A leucine exposed on a helix, with charged and polar side chains around it, marked the site on the target, a DUF2383 domain-containing protein from Bacillaceae. The binder was a nanobody (VHH). All structures and changes in binding described here were predicted, not measured.

Target sequence: MENTVKELNEFLKGHYMAIHGYESLIQHIDNDEVKNAFQSIQQNHKEHASKVAERIQDIGGEPLDGVGVVGSIVETFNNFKDAKMTDEDLINKACEAEDRGIAMSEEVVRGDLDNESLQLIKSILTEDRLHVSELHKLKERH

Starting nanobody: QVQLVESGGGLVQAGGSLRLSCAASGSISNFLNIGWYRQAPGKQRELVAAISGGGLIAYADSVKGRFTLSRDNAKNTVYLQMNSLKPEDTAVYYCNVRQIKSYWGQGTQVTVSS

Backbone model:
Amino acid sequence: MENTVKELNEFLKGHYMAIHGYESLIQHIDNDEVKNAFQSIQQNHKEHASKVAERIQDIGGEPLDGVGVVGSIVETFNNFKDAKMTDEDLINKACEAEDRGIAMSEEVVRGDLDNESLQLIKSILTEDRLHVSELHKLKERH
Amino acid sequence: QVQLVESGGGLVQAGGSLRLSCAASGSISNFLNIGWYRQAPGKQRELVAAISGGGLIAYADSVKGRFTLSRDNAKNTVYLQMNSLKPEDTAVYYCNVRQIKSYWGQGTQVTVSS
Repeated sequence: MENTVKELNEFLKGHYMAIHGYESLIQHIDNDEVKNAFQSIQQNHKEHASKVAERIQDIGGEPLDGVGVVGSIVETFNNFKDAKMTDEDLINKACEAEDRGIAMSEEVVRGDLDNESLQLIKSILTEDRLHVSELHKLKERH
Repeated sequence: QVQLVESGGGLVQAGGSLRLSCAASGSISNFLNIGWYRQAPGKQRELVAAISGGGLIAYADSVKGRFTLSRDNAKNTVYLQMNSLKPEDTAVYYCNVRQIKSYWGQGTQVTVSS
């Protein structure tokens, strides 16, 4: 149970980082279709975070809150400040971040999770993989 | 302004089959994502099956091998073929299409009796 809470909190942290990263990207998007897509994906990450936090509570753990991920956002912001990014650049950055988050999450799935937690994470990961495919299609249009 | 209308739900015995349809009022051939979600009473909505514009088709583990997602572009319709139905498949099923915006249907009830 303690290891399960630790694993779920690592997964939860990844979703908080995604939420904050998408906020930063959305602030730089010019095109409405791209902005709407990023907003939709961000909302889905918020829903995932809520589900994981509830699961952590259900097994007696304490879920991380989102405040602890601010440092990663500062680094991302500095990169935007130093370079002018097109909408295509921002879509690529979203793809790269999603791919990295998926790879980290696959390590959590390989961990020692109870069946209910494992099924939750697999369901979320399925949706996260669809996000990457959606972003690739979006890039082809832009 | 795409409107989605689901149909094909109903009451069926365990082991039976249903085919859900989602008819769109406008073209859905240029989509980012098309999917089916379901919500059982007191539970959160969950993904059942989806296809991305990039061609990735994904199913929830609980329905793999039993449900099949398909499309008929000429009819602007998306289908969910549900075989070997179980009582735990009982839910309201919703169609979702994402193009420029995200569109949802009103839902169709599927009830599987033991």

That leucine, target L130, initially lay against the binder's CDR2, while CDR1 reached target E134, K137, L138 and R141. Each variant was built on and compared with the working design, the best one up to that point.

## L32F

The predicted effect of L32F in CDR1 was strongly negative. Leucine had rested against target K137, L138 and R141, whereas phenylalanine left the nanobody without a reliable placement. The larger, rigid ring may have fitted poorly there.

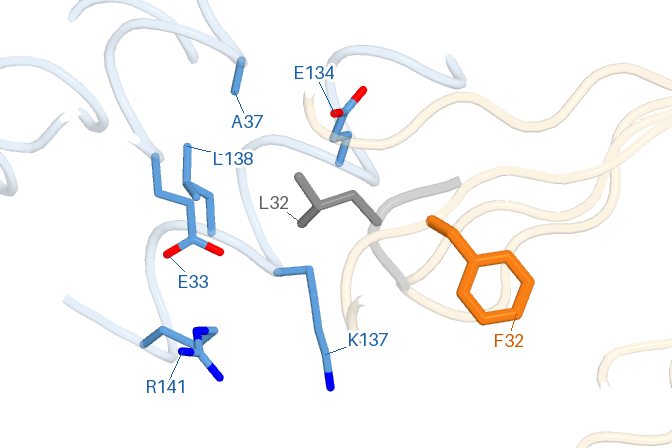
L32F near target K137, L138 and R141, with the old side chain gray, the new one orange and target residues blue. In every panel, a dashed line is a polar contact in that particular model; the discussion ignores those that don't recur across predictions.

## G55E and L56P

Together, G55E and L56P in CDR2 made binding much less likely, by the model. Glycine had grazed target S133, and leucine had covered target R129, L130 and S133. No dependable complex emerged, perhaps because removing glycine and adding proline both restrict a loop's backbone.

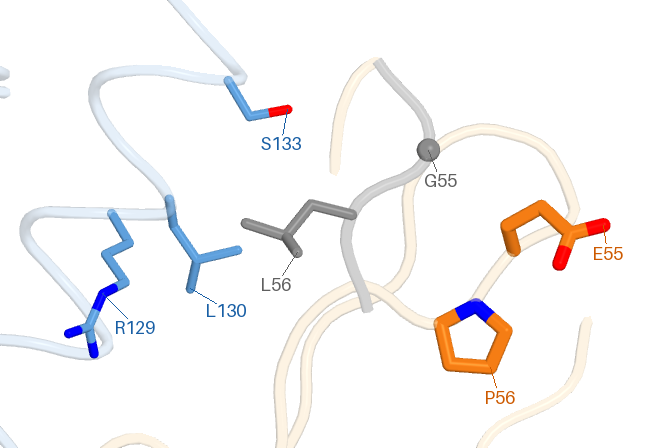
G55E and L56P laid onto the earlier pose, with target R129, L130 and S133.

## N33S

N33S in CDR1 had a positive predicted effect and entered the working design. Asparagine had hydrogen-bonded to target E134; serine only brushed target L130. The nanobody shifted, losing the backbone hydrogen bond between its N30 and target R141, and its L32 moved from target K137 and L138 to S40, I41 and H131. The gain may have come from this new seating.

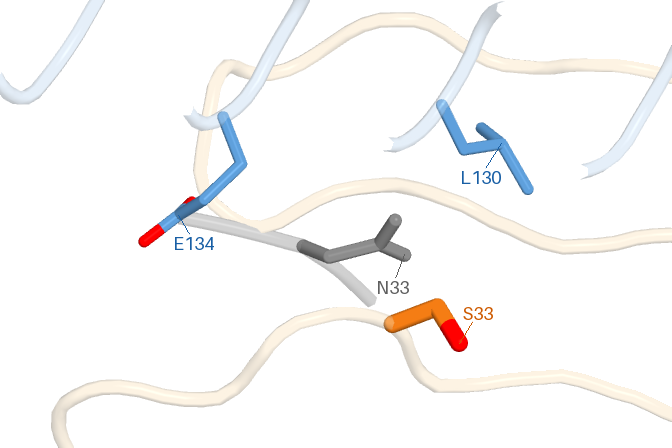
N33S with target L130 and E134.

## L32Q and A50G

Pairing L32Q in CDR1 with A50G in CDR2 gave a large negative predicted effect, and the pose became uncertain. Glutamine put a polar amide where leucine had met target S40, I41, H131 and E134, while glycine removed a methyl group near target L130. Either could have been responsible.

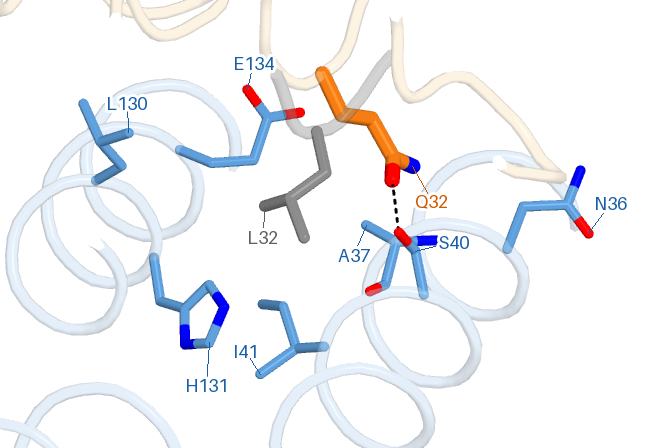
L32Q with target S40, I41, H131 and E134.

## S33D

With S33D, the nanobody was far less likely to bind, by the model. Serine had lain at the edge of target L130, and aspartate yielded no convincing pose. A negative charge may be unwelcome beside that leucine and the nearby target E134.

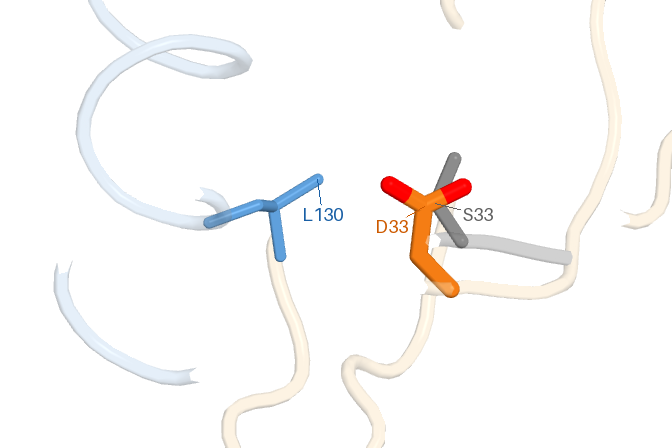
S33D beside target L130.

## A58P

A58P in CDR2 left predicted binding about unchanged and was not kept. Alanine had skimmed target T126 and L130, and proline sat more firmly on the latter. Binder L32 meanwhile returned to target K137 and L138, so gains and losses may have cancelled.

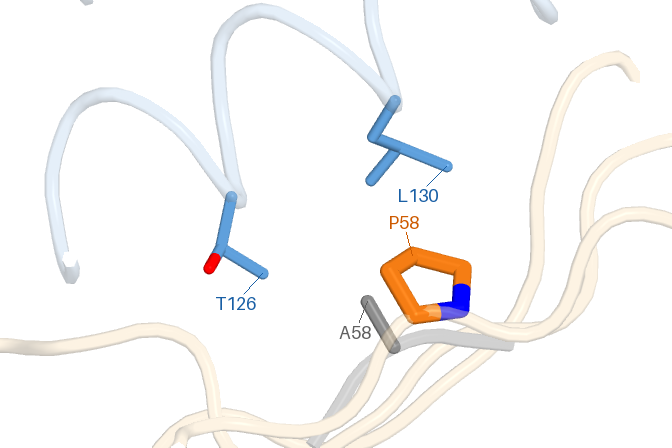
A58P with target T126 and L130.

## F31H

For F31H in CDR1, the predicted effect was sharply negative. Phenylalanine had only slight contact with target E134, as did histidine with target K137 and R141. The pose changed, taking binder L32 off target S40, I41 and H131, but the contacts did not explain so large a loss.

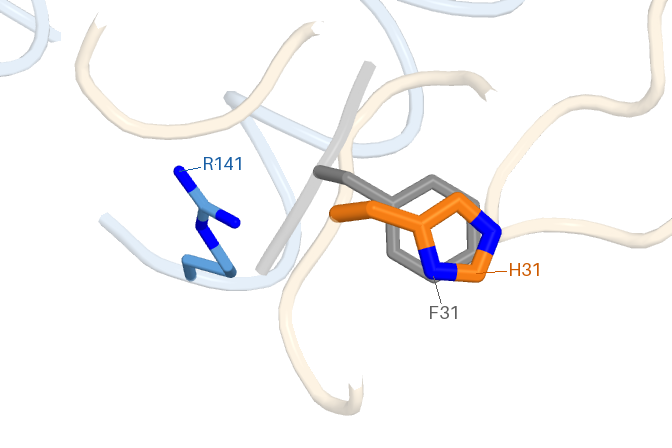
F31H near target R141, with the old binder laid onto the new pose.

## N30G and Q99M

The variant carrying N30G in CDR1 and Q99M in CDR3 was less likely to bind, by the model. Glycine gained a backbone hydrogen bond to target R141, which asparagine had only grazed. Methionine lost glutamine's backbone hydrogen bond with target S40 and found no lasting partner. The pose also moved, and the two replacements' shares were unclear.

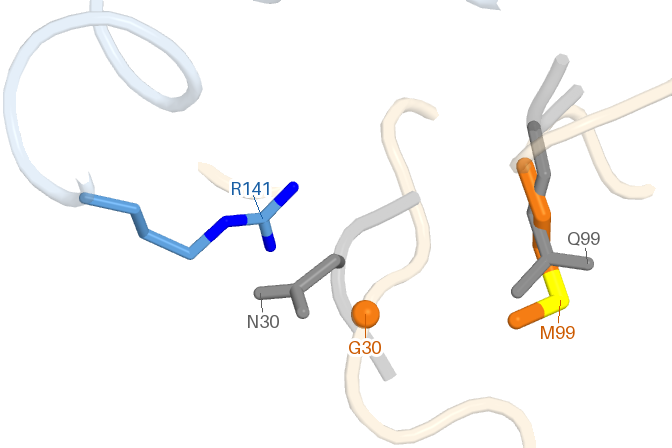
N30G and Q99M with target R141, the old binder laid onto the new pose.

## A50H

A50H made binding much less likely, by the model. Alanine had lightly touched target L130, and with histidine the nanobody could not be placed reliably. There was probably too little room for a ring.

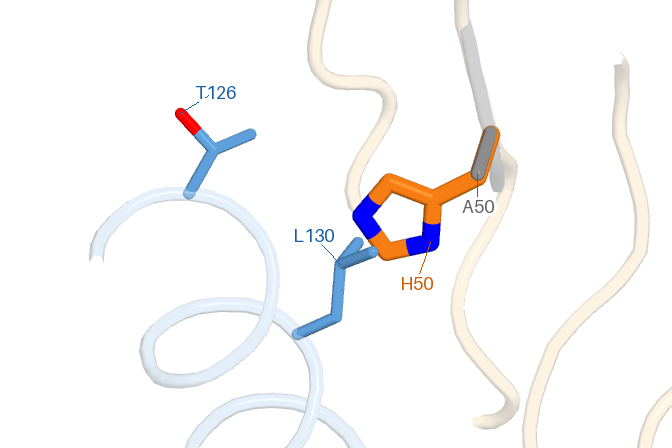
A50H laid onto the earlier pose, with target T126 and L130.

## R98S

In CDR3, R98S had a strongly negative predicted effect. Arginine had lain against target N44 and formed a salt bridge with target E47. Serine has neither the reach nor the charge for that pairing, a plausible reason why no trustworthy pose remained.

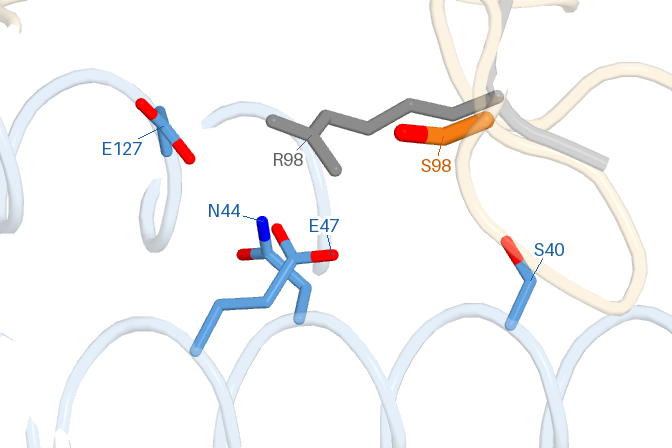
R98S with target S40, N44, E47 and E127.

## S52L

By the model, S52L in CDR2 left the nanobody far less likely to bind. Serine had nestled against target L130 and hydrogen-bonded to target S133. Leucine lacks the hydroxyl and may have crowded the helix; its complex was too uncertain to interpret.

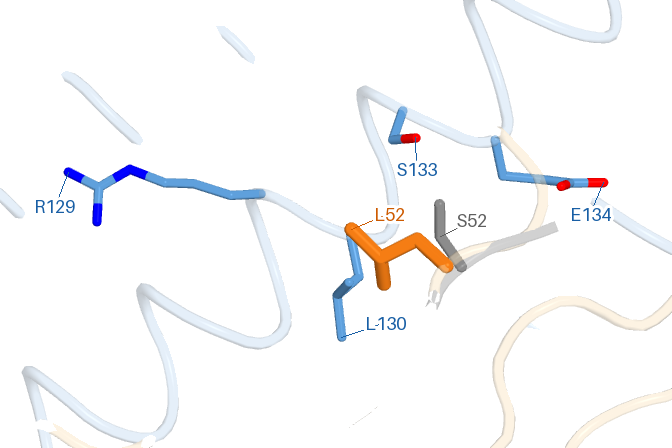
S52L laid onto the earlier pose, with target L130 and S133.

## N30G

On its own, N30G had a negative predicted effect. Asparagine's faint contacts with target E33 and R141 gave way to no persistent contact. So small a change explained little, though glycine may have loosened CDR1.

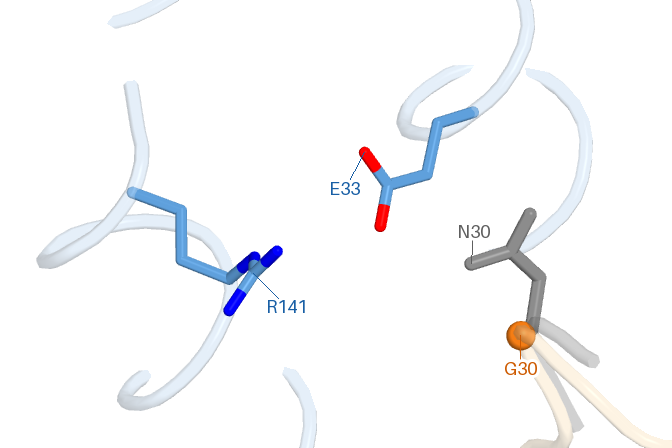
N30G with target E33 and R141.

## N30M

N30M lowered the modelled likelihood of binding. Where asparagine had hardly reached target R141, methionine leaned on it and gained a backbone hydrogen bond. Binder L32 swung back to target K137 and L138. The contacts offered no clear reason for the decline.

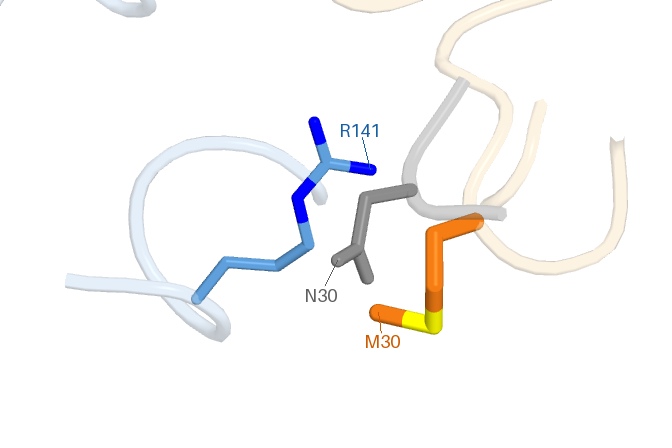
N30M at target R141, with the old binder laid onto the new pose.

## L56I and R98Q

The predicted effect of L56I with R98Q was strongly negative, leaving no credible pose. Isoleucine altered the branching of a side chain that had covered target R129, L130 and S133. Neutral glutamine could not keep the salt bridge to target E47, a loss shared with R98S, although either replacement could have contributed.

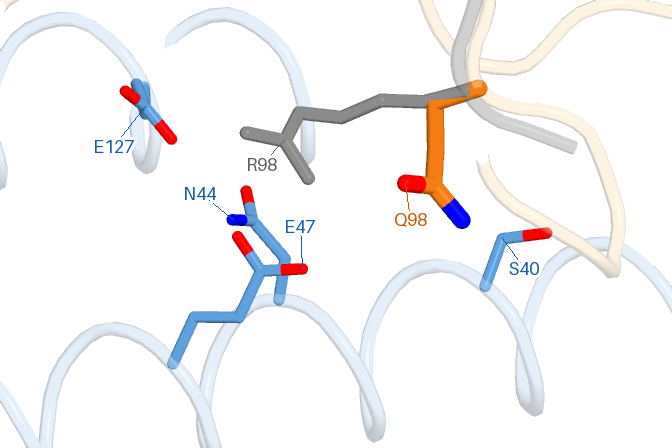
R98Q laid onto the earlier pose, with target N44 and E47.

## A58L

A58L made the nanobody more likely to bind, by the model, and joined N33S in the working design. Alanine had scarcely reached target T126 and L130, while leucine settled against target R129 and L130, probably burying more nonpolar surface. In the shifted pose, binder N30 regained hydrogen bonds to target R141 and binder L32 left target S40, I41 and H131. Improvement therefore did not require that seating of CDR1.

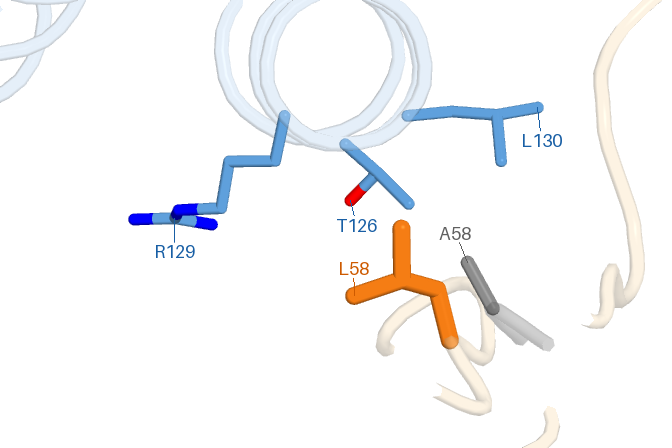
A58L with target T126, R129 and L130.

## S33F and I100Y

Combining S33F in CDR1 with I100Y in CDR3 had a positive predicted effect, and both were carried forward. Serine had by then been contacting target L130 and hydrogen-bonding to target E134; phenylalanine lay across target E127 and L130. Isoleucine had just brushed target E33 and N36, whereas tyrosine rested on target Q39 and Q43 and hydrogen-bonded to the latter.

The nanobody shifted again: its L32 met target S40 and I41, its framework Y37 hydrogen-bonded to target E127, and its N30 released target R141. Both rings plausibly added useful packing, but neither was tested alone.

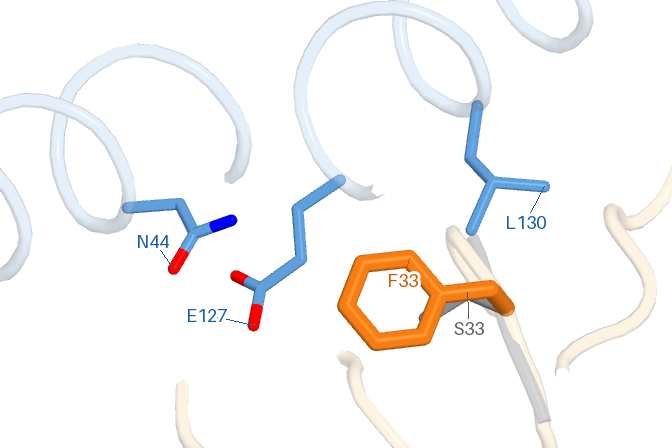
S33F with target N44, E127 and L130, the old binder laid onto the new pose.

## L58V

Binding was less likely with L58V, by the model. Valine kept leucine's contacts with target T126 and L130 but lost target R129, suggesting that it was too short. Binder L47 also lost its hold on target S123, and binder R98 its hydrogen bond to target N44.

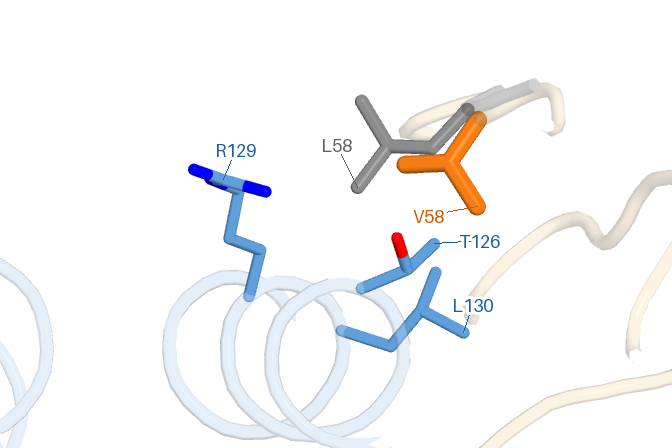
L58V with target T126, R129 and L130.

## G53V and L58E

G53V and L58E, both in CDR2, produced a large negative predicted effect. Valine grazed target E134 and K137 as glycine had, and glutamate met target T126, R129 and L130 as leucine had. Binder L47 no longer rested on target S123, and binder R98 lost its hydrogen bond to target N44. A charge against the target's leucine or strain from replacing glycine might explain the loss.

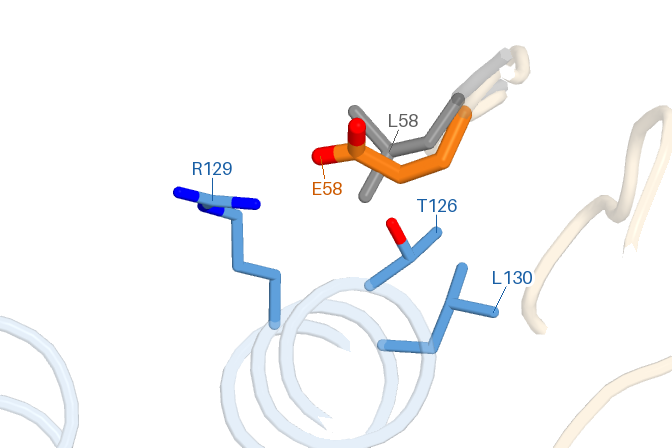
L58E with target T126, R129 and L130.

## The resulting design

The best design overall carried F33, L58 and Y100 in place of the original N33, A58 and I100. By the model, it was far more likely to bind than the starting nanobody, and its interface was predicted with confidence.

Final sequence: QVQLVESGGGLVQAGGSLRLSCAASGSISNFLFIGWYRQAPGKQRELVAAISGGGLILYADSVKGRFTLSRDNAKNTVYLQMNSLKPEDTAVYYCNVRQYKSYWGQGTQVTVSS

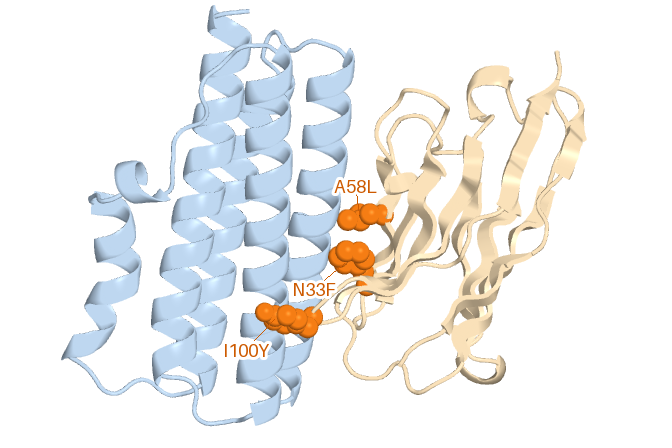
The final complex, with the target pale blue, the binder pale orange and side chains that differ from the start as orange spheres.

The predictions favored nonpolar cover around target L130. Leucine at binder position 58 spanned target T126, R129 and L130 and did better than alanine or valine. Binder F33 also met that leucine and was favored jointly with Y100, which reached target Q39 and Q43. Leucine remained preferred at binder position 32, and at 56 too, though that position was changed only in pairs.

Around this patch, the predictions favored matched polar groups: a small hydroxyl side chain at binder position 52 for target S133, and arginine at binder position 98 for target N44 and E47. The framework added contacts that no replacement tested, with binder Y37 at target E127, binder L47 at target S123 and T126, and a salt bridge from binder D61 to target K122.

On the binder, the predictions argued against bulk at 50 or 52, aspartate at 33, loss of the arginine at 98, and the replacements tried at 30 to 32. Proline at 56, glutamate at 58 and replacing the glycines at 53 and 55 were also disfavored, though only on the evidence of paired changes.